# Changing a nanobody against a CRP-type cAMP-binding domain

The target is a Bacteroidota protein containing a cAMP-binding domain of the CRP type.

Target sequence: MSAFRNFIESYVRLPDEEWKVIADVLTPVEYKRNEIILQAGEVCRFFGFLEKGLLRYFVEHDGSEVTKFFTVAPYCFTSAYSFRNQVPATESIQALEHSVVYTISLKNADLLLELKHWAVFTRKFTQEVQYQTEQLMMEAKTTPATERYKLLMENYPGIIQRIPLKHLSGFLGIAPQSLSRIRKNYIRDLRK

Starting nanobody (the binder), numbered sequentially along its chain: QVKLEESGGGSVQAGGSLRLSCAASGHTSSFRYAGWFRQVPGKEREGVARIRIGDGSTWYADSVRDRFTISQDNAKNTVYLQMNSLKLEDTAIYYCTLSPSGNRGVIGLGTVWGQGTQVTVSS

Structure prediction before any mutation:
């Protein structure tokens, strides 16, 4: 729970009185490895904070799962269009390992928007998510999978190894066998 | 390719001051944040200070608030960390970063790290 306050304060200094209101509306939830947090077709009724764990967002396309991206704690998460408009989600969210989450209902999220610093936080966080999504899309279009894998290993040491090969290969847009070769070559090149 | 070169680390007595510098070279226009992390051996890296390059807004960890100041000189592609009133617990390896985001929660975005500079505070 203190991890959530620290996350908010990375965007805006938060008065104690606002934190008390925020903390009172948090609902703790735990998910097991591989548990679906939100199934496509369901309405997303939460804004979540991931205190511990690793998630993926994915869609089904032509009978196959396509991984959109991964989120690692600490970070906020939701299916934004579904949550804000209360319509069925077009994507699923899945815990890839044991995950500890705090959720906020739509009603309480709307009430929290009356808090000055919470409102600043949500605006800044949403703007950053939009920018991150745009940059991730450009990387996927402009950077070869071998180079993308190298960058992931350099920037997320220990975390990339926690992601199942099939989901990581789907994220990189390559076959699992191709990713296996890239990983073997990366390890070999490190020893040189 | 972007490279970060840190300087200004060293030894200082408690209550003293140090100024860390981080010079960036290469194409940096895709980065929106510069920052400093620190790591005590055996512990995870922790964020110390961050500055948003566009508007200069800053963030500080509670443990350093009012003692440390992050600043930037965009003409020199350089970020500074002024560390005042240093304490024994500030002893760590300090890493400079450039990042497209203020956090690391979405996997796939590239953060560039410096090689680190040792800061040692003695009584």
């Amino acid at each position: 729970m203190s991890a959530f306050r620290n996350f908010i304060e990375s965007y805006v200094r938060l008065p104690d009185e606002e934190w008390k209101v925020i903390a009172d509306v948090l609902t703790p939830v735990e998910y097991k490895r591989n548990e679906i947090i939100l199934q496509a077709g369901e309405v997303c009724r939460f804004f979540g904070f991931l205190e511990k764990g690793l998630l993926r967002y994915f869609v089904e396309h032509d009978g196959s799962e396509v991984t959109k991206f991964f989120t690692v704690a600490p970070y906020c998460f939701t299916s934004a269009y579904s949550f804000r408009n209360q319509v069925p989600a077009t994507e699923s969210i899945q815990a890839l390992e044991h995950s500890v989450v705090y959720t906020i209902s739509l009603k309480n999220a709307d009430l929290l928007l009356e808090l000055k610093h919470w409102a600043v936080f949500t605006r800044k966080f949403t703007q950053e998510v939009q920018y991150q999504t745009e940059q991730l899309m450009m990387e996927a279009k402009t950077t070869p999978a071998t180079e993308r894998y190298k960058l992931l290993m350099e920037n997320y040491p220990g975390i990339i190894q926690r992601i199942p090969l099939k989901h990581l290969s789907g994220f990189l847009g390559i076959a699992p066998q191709s990713l296996s070769r890239i990983r073997k070559n990366y390890i070999r090149d490190l020893r040189k | 390719q972007v490279k970060l070169e840190e300087s200004g680390g060293g030894s200082v007595q408690a209550g003293g001051s140090l100024r860390l510098s981080c010079a960036a070279s290469g194409h940096t226009s895709s980065f929106r944040y510069a920052g400093w992390f620190r790591q005590v051996p055996g512990k995870e890296r922790e964020g110390v200070a961050r500055i948003r390059i566009g508007d200069g807004s800053t963030w500080y960890a509670d443990s350093v608030r009012d003692r440390f100041t992050i600043s930037q000189d965009n003409a020199k592609n350089t970020v500074y960390l002024q560390m005042n009133s240093l304490k024994l617990e500030d002893t760590a390896i300090y890493y400079c970063t450039l990042s497209p985001s203020g956090n690391r929660g979405v996997i796939g975005l590239g953060t560039v790290w410096g090689q680190g500079t040792q800061v040692t505070v003695s009584s």

All structures and binding effects here are computational predictions, not experimental measurements.

## 1. V106I

Problem: Val106 in the binder's CDR3 rests against target Tyr75 and Gln132, and its backbone hydrogen-bonds to target Tyr156. What does one more methylene do?

Solution: V106I is predicted to improve binding and becomes the incumbent, the best design so far. Ile106 keeps those contacts and also reaches target Val129, probably filling spare hydrophobic space. Elsewhere, binder Asp55 gains a salt bridge to target Lys124.

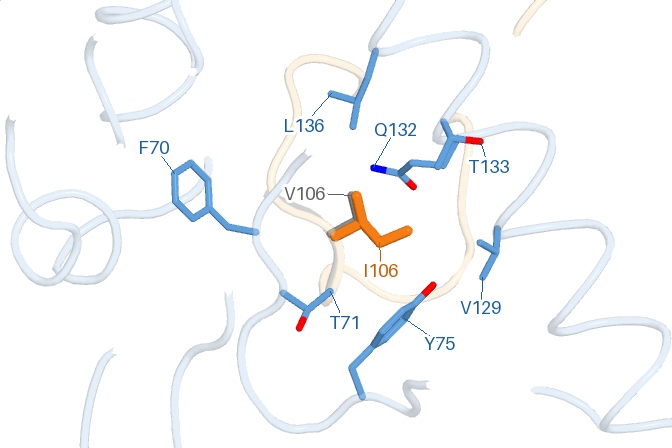
V106I near target Tyr75, Val129 and Gln132, with the old side chain gray, the new one orange and target residues blue. Throughout, dashed lines are the polar contacts of just the one model drawn; the text goes by what most predictions agree on, which may be fewer bonds.

## 2. S101L

Problem: Ser101 in CDR3 lies against target Glu128 and Gln132, hydrogen-bonding to the latter. How does leucine fare here?

Solution: The mutant ranks far lower than the incumbent and has no reliable pose. Leucine lacks the hydroxyl and may offer too little in exchange at this polar spot.

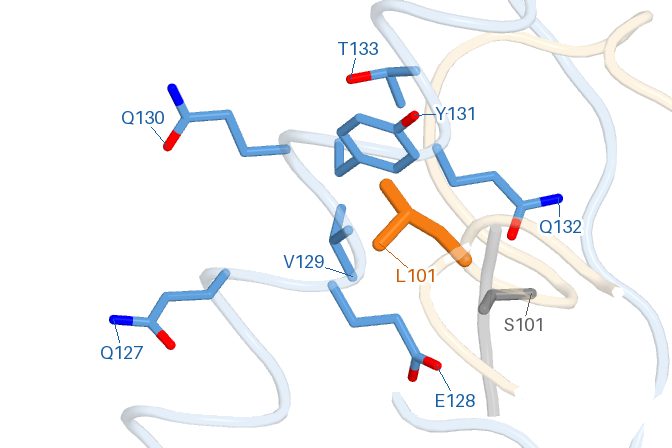
S101L overlaid on the incumbent's pose, near target Glu128, Tyr131 and Gln132.

## 3. S101K

Problem: Ser101 touches the target's acidic Glu128 as well as Gln132. What happens with a positively charged lysine?

Solution: The change is computed to be unfavorable. The model cannot place the binder with confidence, so a nearby opposite charge appears insufficient to accommodate this long, flexible side chain.

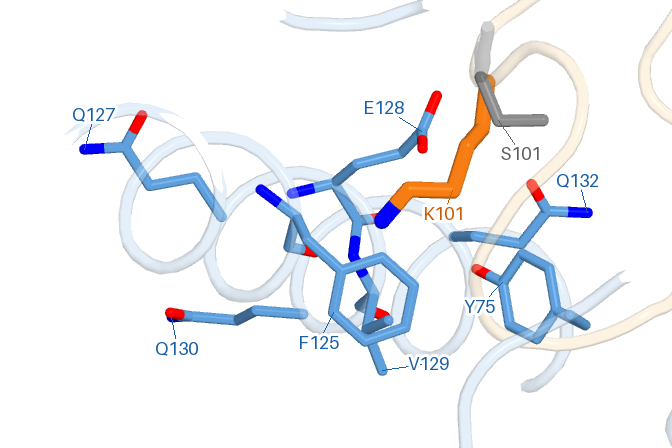
S101K overlaid on the incumbent's pose, near target Glu128 and Gln132.

## 4. T111S

Problem: Thr111 in CDR3 only grazes target Asn155. Does its methyl group matter?

Solution: T111S ranks lower. Serine makes the same marginal contact, so the contacts leave the drop unexplained.

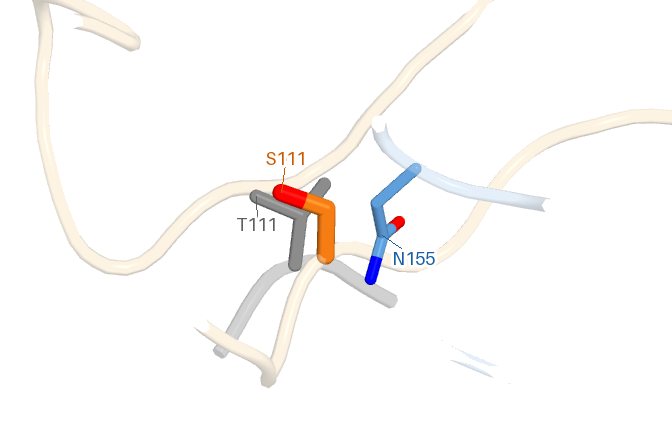
T111S beside target Asn155.

## 5. G105A

Problem: Gly105 in CDR3 shares a main-chain hydrogen bond with Val72, on a target strand. What follows from adding a methyl group?

Solution: G105A is predicted to impair binding severely, and no dependable pose emerges. The close backbone pairing may leave no room for a side chain, or may require a conformation that favors glycine.

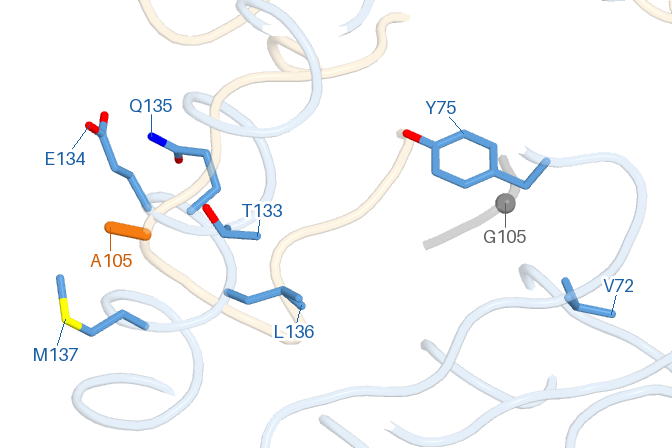
G105A overlaid on the incumbent's pose, near target Val72, Tyr75 and Leu136.

## 6. G102T

Problem: Gly102 in CDR3 hydrogen-bonds through its backbone to target Glu128. How does threonine compare?

Solution: The ranking is essentially unchanged, and the incumbent stays. Thr102 keeps the backbone bond, adds a side-chain bond to Glu128 and touches target Ser10 and Tyr11. The loss of binder Asp55's salt bridge to target Lys124 may offset these gains.

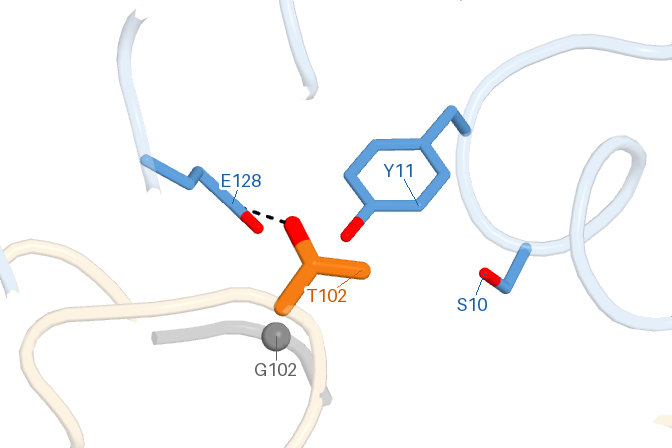
G102T with target Ser10, Tyr11 and Glu128.

## 7. Y33H

Problem: Tyr33 in CDR1 brushes target Tyr11 and Glu128. What is the effect of a smaller, more polar ring?

Solution: This mutant ranks lower, and its pose is uncertain. Such light contacts hardly explain why, though tyrosine might support the binder's own loops.

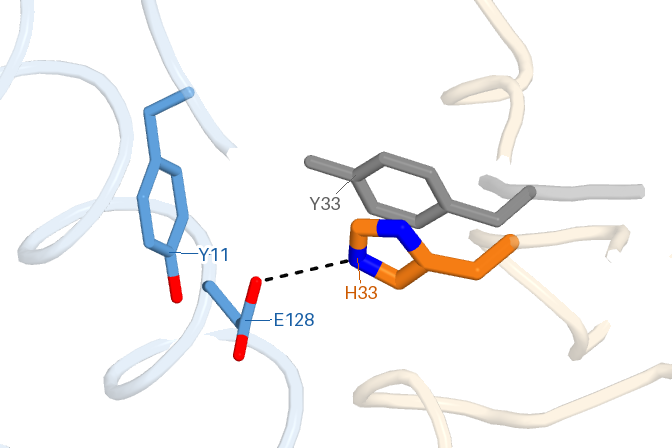
Y33H near target Tyr11 and Glu128.

## 8. S101G

Problem: Ser101 contacts target Glu128 and hydrogen-bonds to target Gln132. What if its side chain is removed?

Solution: Predicted binding is impaired, with no well-defined pose. Glycine gives up the side-chain contacts and may also loosen the loop.

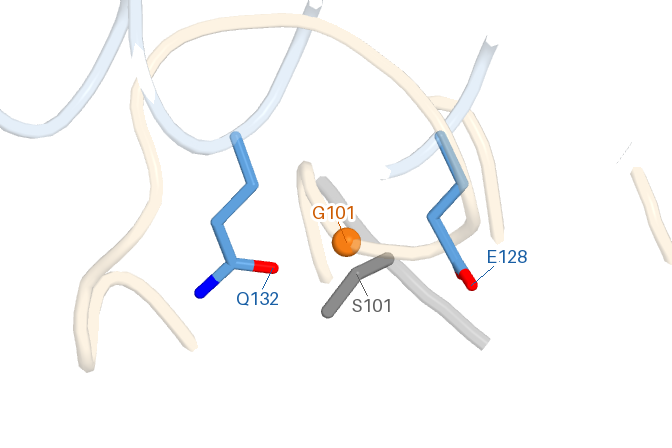
S101G overlaid on the incumbent's pose, near target Glu128 and Gln132.

## 9. G102L

Problem: Gly102 offers target Glu128 only a backbone hydrogen bond. What does a large nonpolar side chain do here?

Solution: G102L is computed to be roughly neutral and is not kept. Leucine retains the bond and leans on target Ser10 and Tyr11, while binder Trp59 loses its packing against Ser10. The position seems to have room for a side chain but to gain little from either one tried.

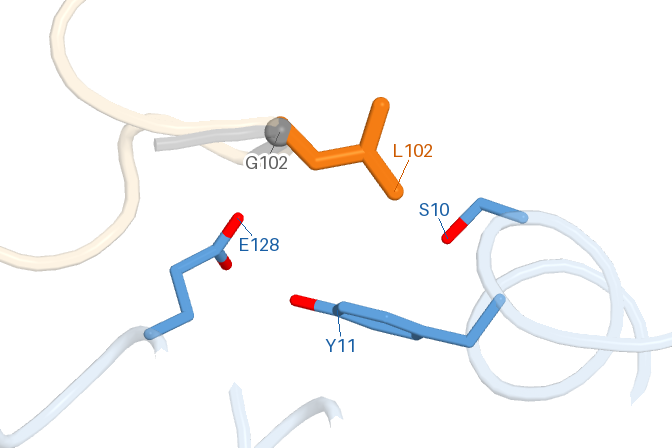
G102L with target Ser10, Tyr11 and Glu128.

## 10. Y33I

Problem: Tyr33 makes only light contact with target Tyr11 and Glu128. How does a branched aliphatic residue fare?

Solution: Y33I is computed to be unfavorable. The binder shifts, bringing Ile33 against target Asn155, and binder Arg32, Asp55 and Trp59 lose contacts. Together with Y33H, this suggests that tyrosine helps maintain the binding orientation.

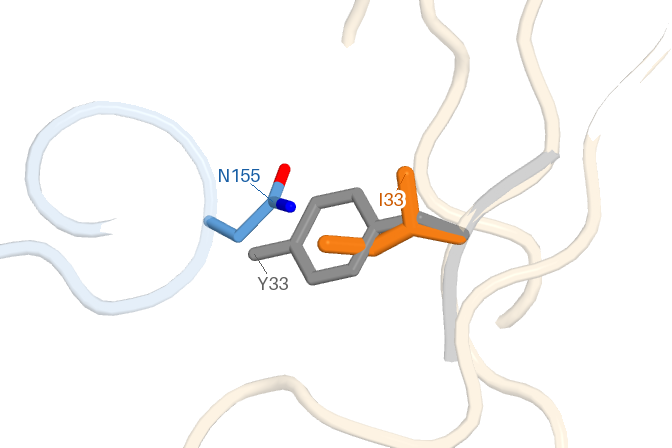
Y33I near target Asn155, with the old binder overlaid on the new pose.

## 11. N103L

Problem: Asn103 in CDR3 nestles against target Phe7, Tyr11 and Tyr75. It hydrogen-bonds to target Ser10 and Tyr11, and through its backbone to Glu128. What does the similarly sized leucine do?

Solution: N103L ranks lower and yields no trustworthy pose. Despite its aromatic surroundings, the position probably needs the hydrogen bonds that an amide can make.

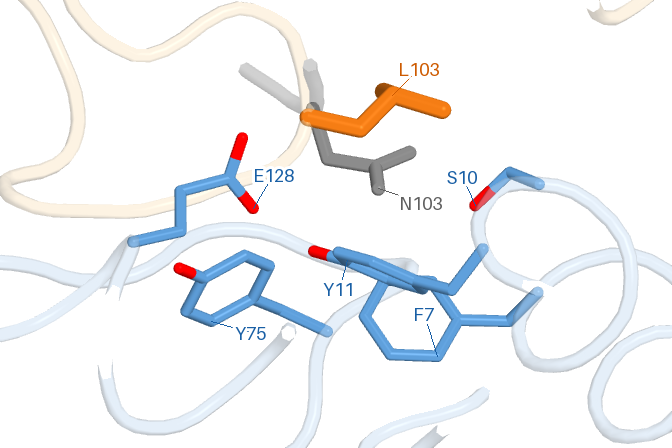
N103L overlaid on the incumbent's pose, among target Phe7, Ser10, Tyr11 and Tyr75.

## 12. G110R

Problem: Gly110 in CDR3 scarcely contacts target Glu139. What happens when it becomes arginine?

Solution: The change is computed to be favorable, making this mutant the incumbent. Arg110 forms salt bridges with target Glu139 and Glu147 and a hydrogen bond with Thr143. Reaching this acidic patch apparently outweighs the contacts that binder Ser101 and Gly102 lose with target Glu128.

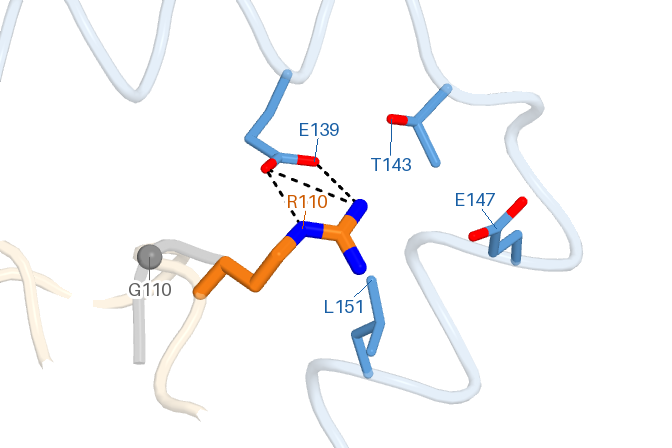
G110R with target Glu139, Thr143 and Glu147.

## 13. S101L/R104F/L109Q

Problem: In CDR3, Ser101 hydrogen-bonds to target Gln132, and Arg104 to the backbone of target Asn155. Leu109 lies against target Gln132 and Leu136, with a backbone bond to Tyr156. How do leucine, phenylalanine and glutamine at these respective positions fare together?

Solution: The mutant ranks lower. Leu101 touches target Glu128, Tyr131 and Gln132, Phe104 meets Tyr156, and Gln109's backbone bonds to Asn155 and Tyr156. Binder Ser30, Arg32 and Tyr33 in CDR1 lose contacts. S101L is a suspect given its earlier result, but it is not isolated here.

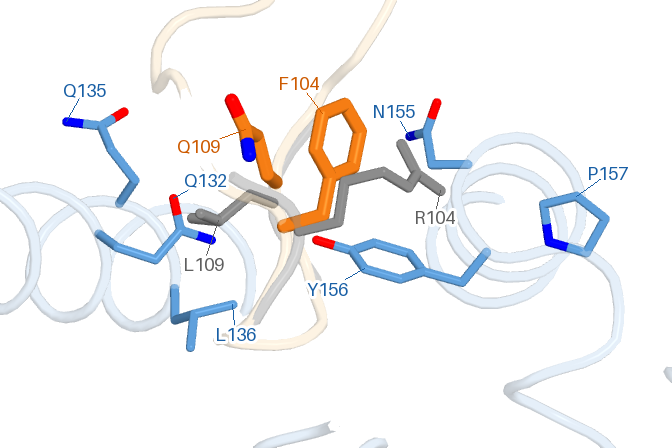
The L109Q and R104F changes near target Gln132, Leu136, Asn155 and Tyr156.

## 14. R104F/L109Q/T111I

Problem: Arg104 bonds to the backbone of target Asn155, which Thr111 just grazes, and Leu109 contacts target Gln132, Leu136 and Tyr156. What happens when R104F/L109Q is paired with isoleucine at 111, leaving Ser101 in place?

Solution: This combination is predicted to improve binding, and all three changes pass into the incumbent. Ile111 settles against target Asn155 and Tyr156, Gln109's backbone bonds to both, and Phe104 makes only faint contact. Binder framework Glu44 gains a salt bridge to target Arg162.

The same CDR1 contacts disappear as in the previous mutant, so their loss alone cannot explain its lower rank. A closer fit around target Asn155 and Tyr156 may help, but no single change can be credited.

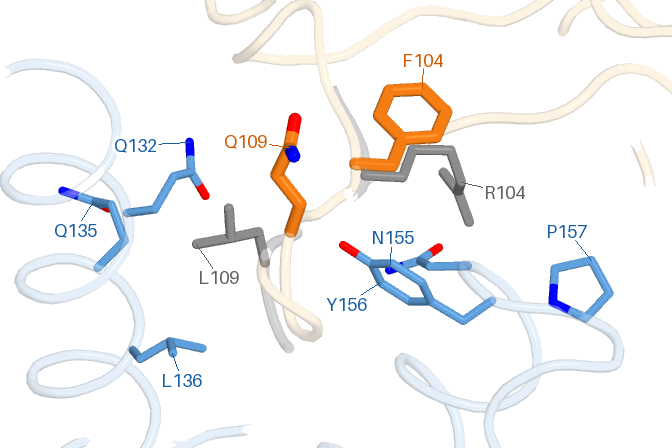
The L109Q and R104F changes in this mutant, near target Gln132, Asn155 and Tyr156.

## 15. I107Y

Problem: Ile107 in CDR3 pairs its backbone with target Phe70 and sits against Phe70, Val72 and Tyr156. How does tyrosine fare among these residues?

Solution: I107Y ranks far lower, and the model finds no convincing pose. The ring is probably too bulky for this hydrophobic site and may disrupt the backbone pairing.

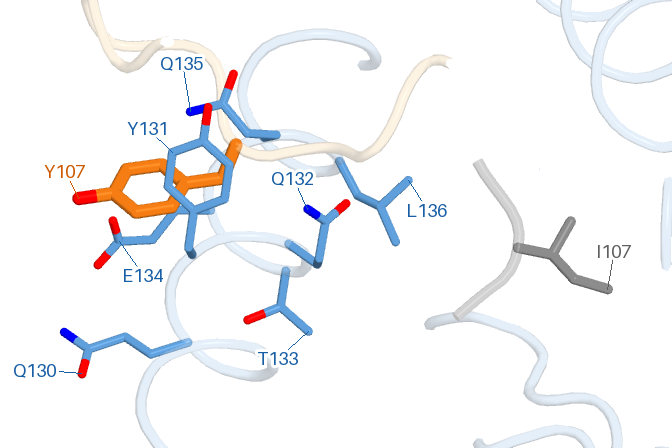
I107Y overlaid on the incumbent's pose, near target Gln132, Gln135 and Leu136.

## 16. S101Y

Problem: In the incumbent, Ser101 touches target Glu128 and Gln132 and hydrogen-bonds to the latter. What does tyrosine do here?

Solution: S101Y ranks higher and is kept. Tyr101 gives up the hydrogen bond but lies against target Glu128, Tyr131 and Gln132. Elsewhere, binder Ile106 gains contact with target Phe69, and binder Trp113 with target Pro157.

A flat ring may cover this helix surface well enough to repay the lost bond. Leu101 reaches the same residues in a lower-ranking mutant, so shape may matter more than reach. The other substitutions at 101 are made in different backgrounds, however, which limits the comparison.

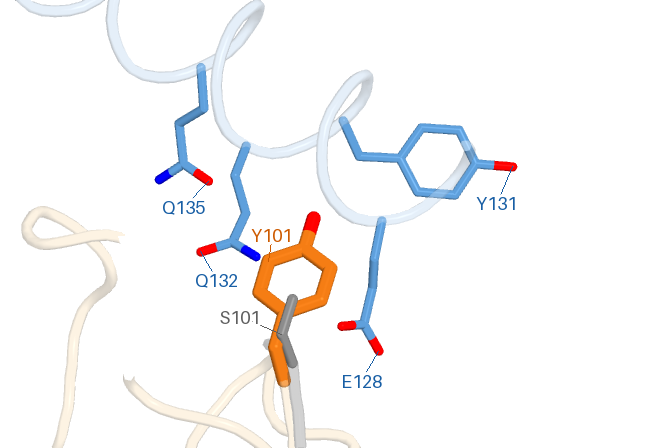
S101Y with target Glu128, Tyr131, Gln132 and Gln135.

## What the predictions favor

The best design carries S101Y/R104F/V106I/L109Q/G110R/T111I, all in CDR3. It ranks far higher than the starting nanobody, and its interface is predicted with confidence.

Final sequence: QVKLEESGGGSVQAGGSLRLSCAASGHTSSFRYAGWFRQVPGKEREGVARIRIGDGSTWYADSVRDRFTISQDNAKNTVYLQMNSLKLEDTAIYYCTLSPYGNFGIIGQRIVWGQGTQVTVSS

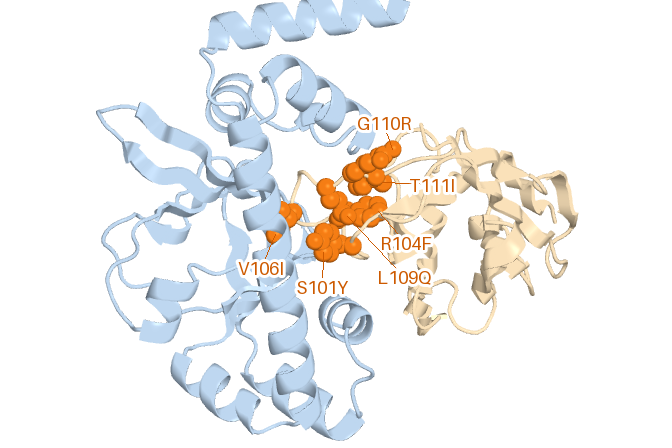
The whole final complex, with the target pale blue, the binder pale orange and side chains that differ from the start as orange spheres.

CDR3 carries most of the modelled interface. Binder Gly105 and Ile107 pair with the target backbone at Val72 and Phe70, while Ile106 fills the space by target Phe69, Tyr75 and Val129. The predictions favor glycine followed by two branched hydrophobic residues here. They also favor a hydrogen-bonding amide at 103, facing target Ser10 and Tyr11, and tyrosine at 101, against the helix bearing target Tyr131.

Around target Asn155 and Tyr156, they favor backbone hydrogen bonds and nonpolar packing, with Phe104, Gln109 and Ile111 supported only as a set. Arginine at 110 is favored when introduced beside the target's acidic patch, although its salt bridges are not evident in the final model. The binder's Glu44 and Trp113 add contacts with target Arg162 and Pro157, and its Trp59 with target Asn6 and Ser10.

The predictions argue most strongly against alanine at 105, tyrosine at 107 and leucine at 101. They also disfavor lysine or glycine at 101, leucine at 103, serine at 111, and histidine or isoleucine at 33. Position 102 accepts threonine or leucine with no computed gain.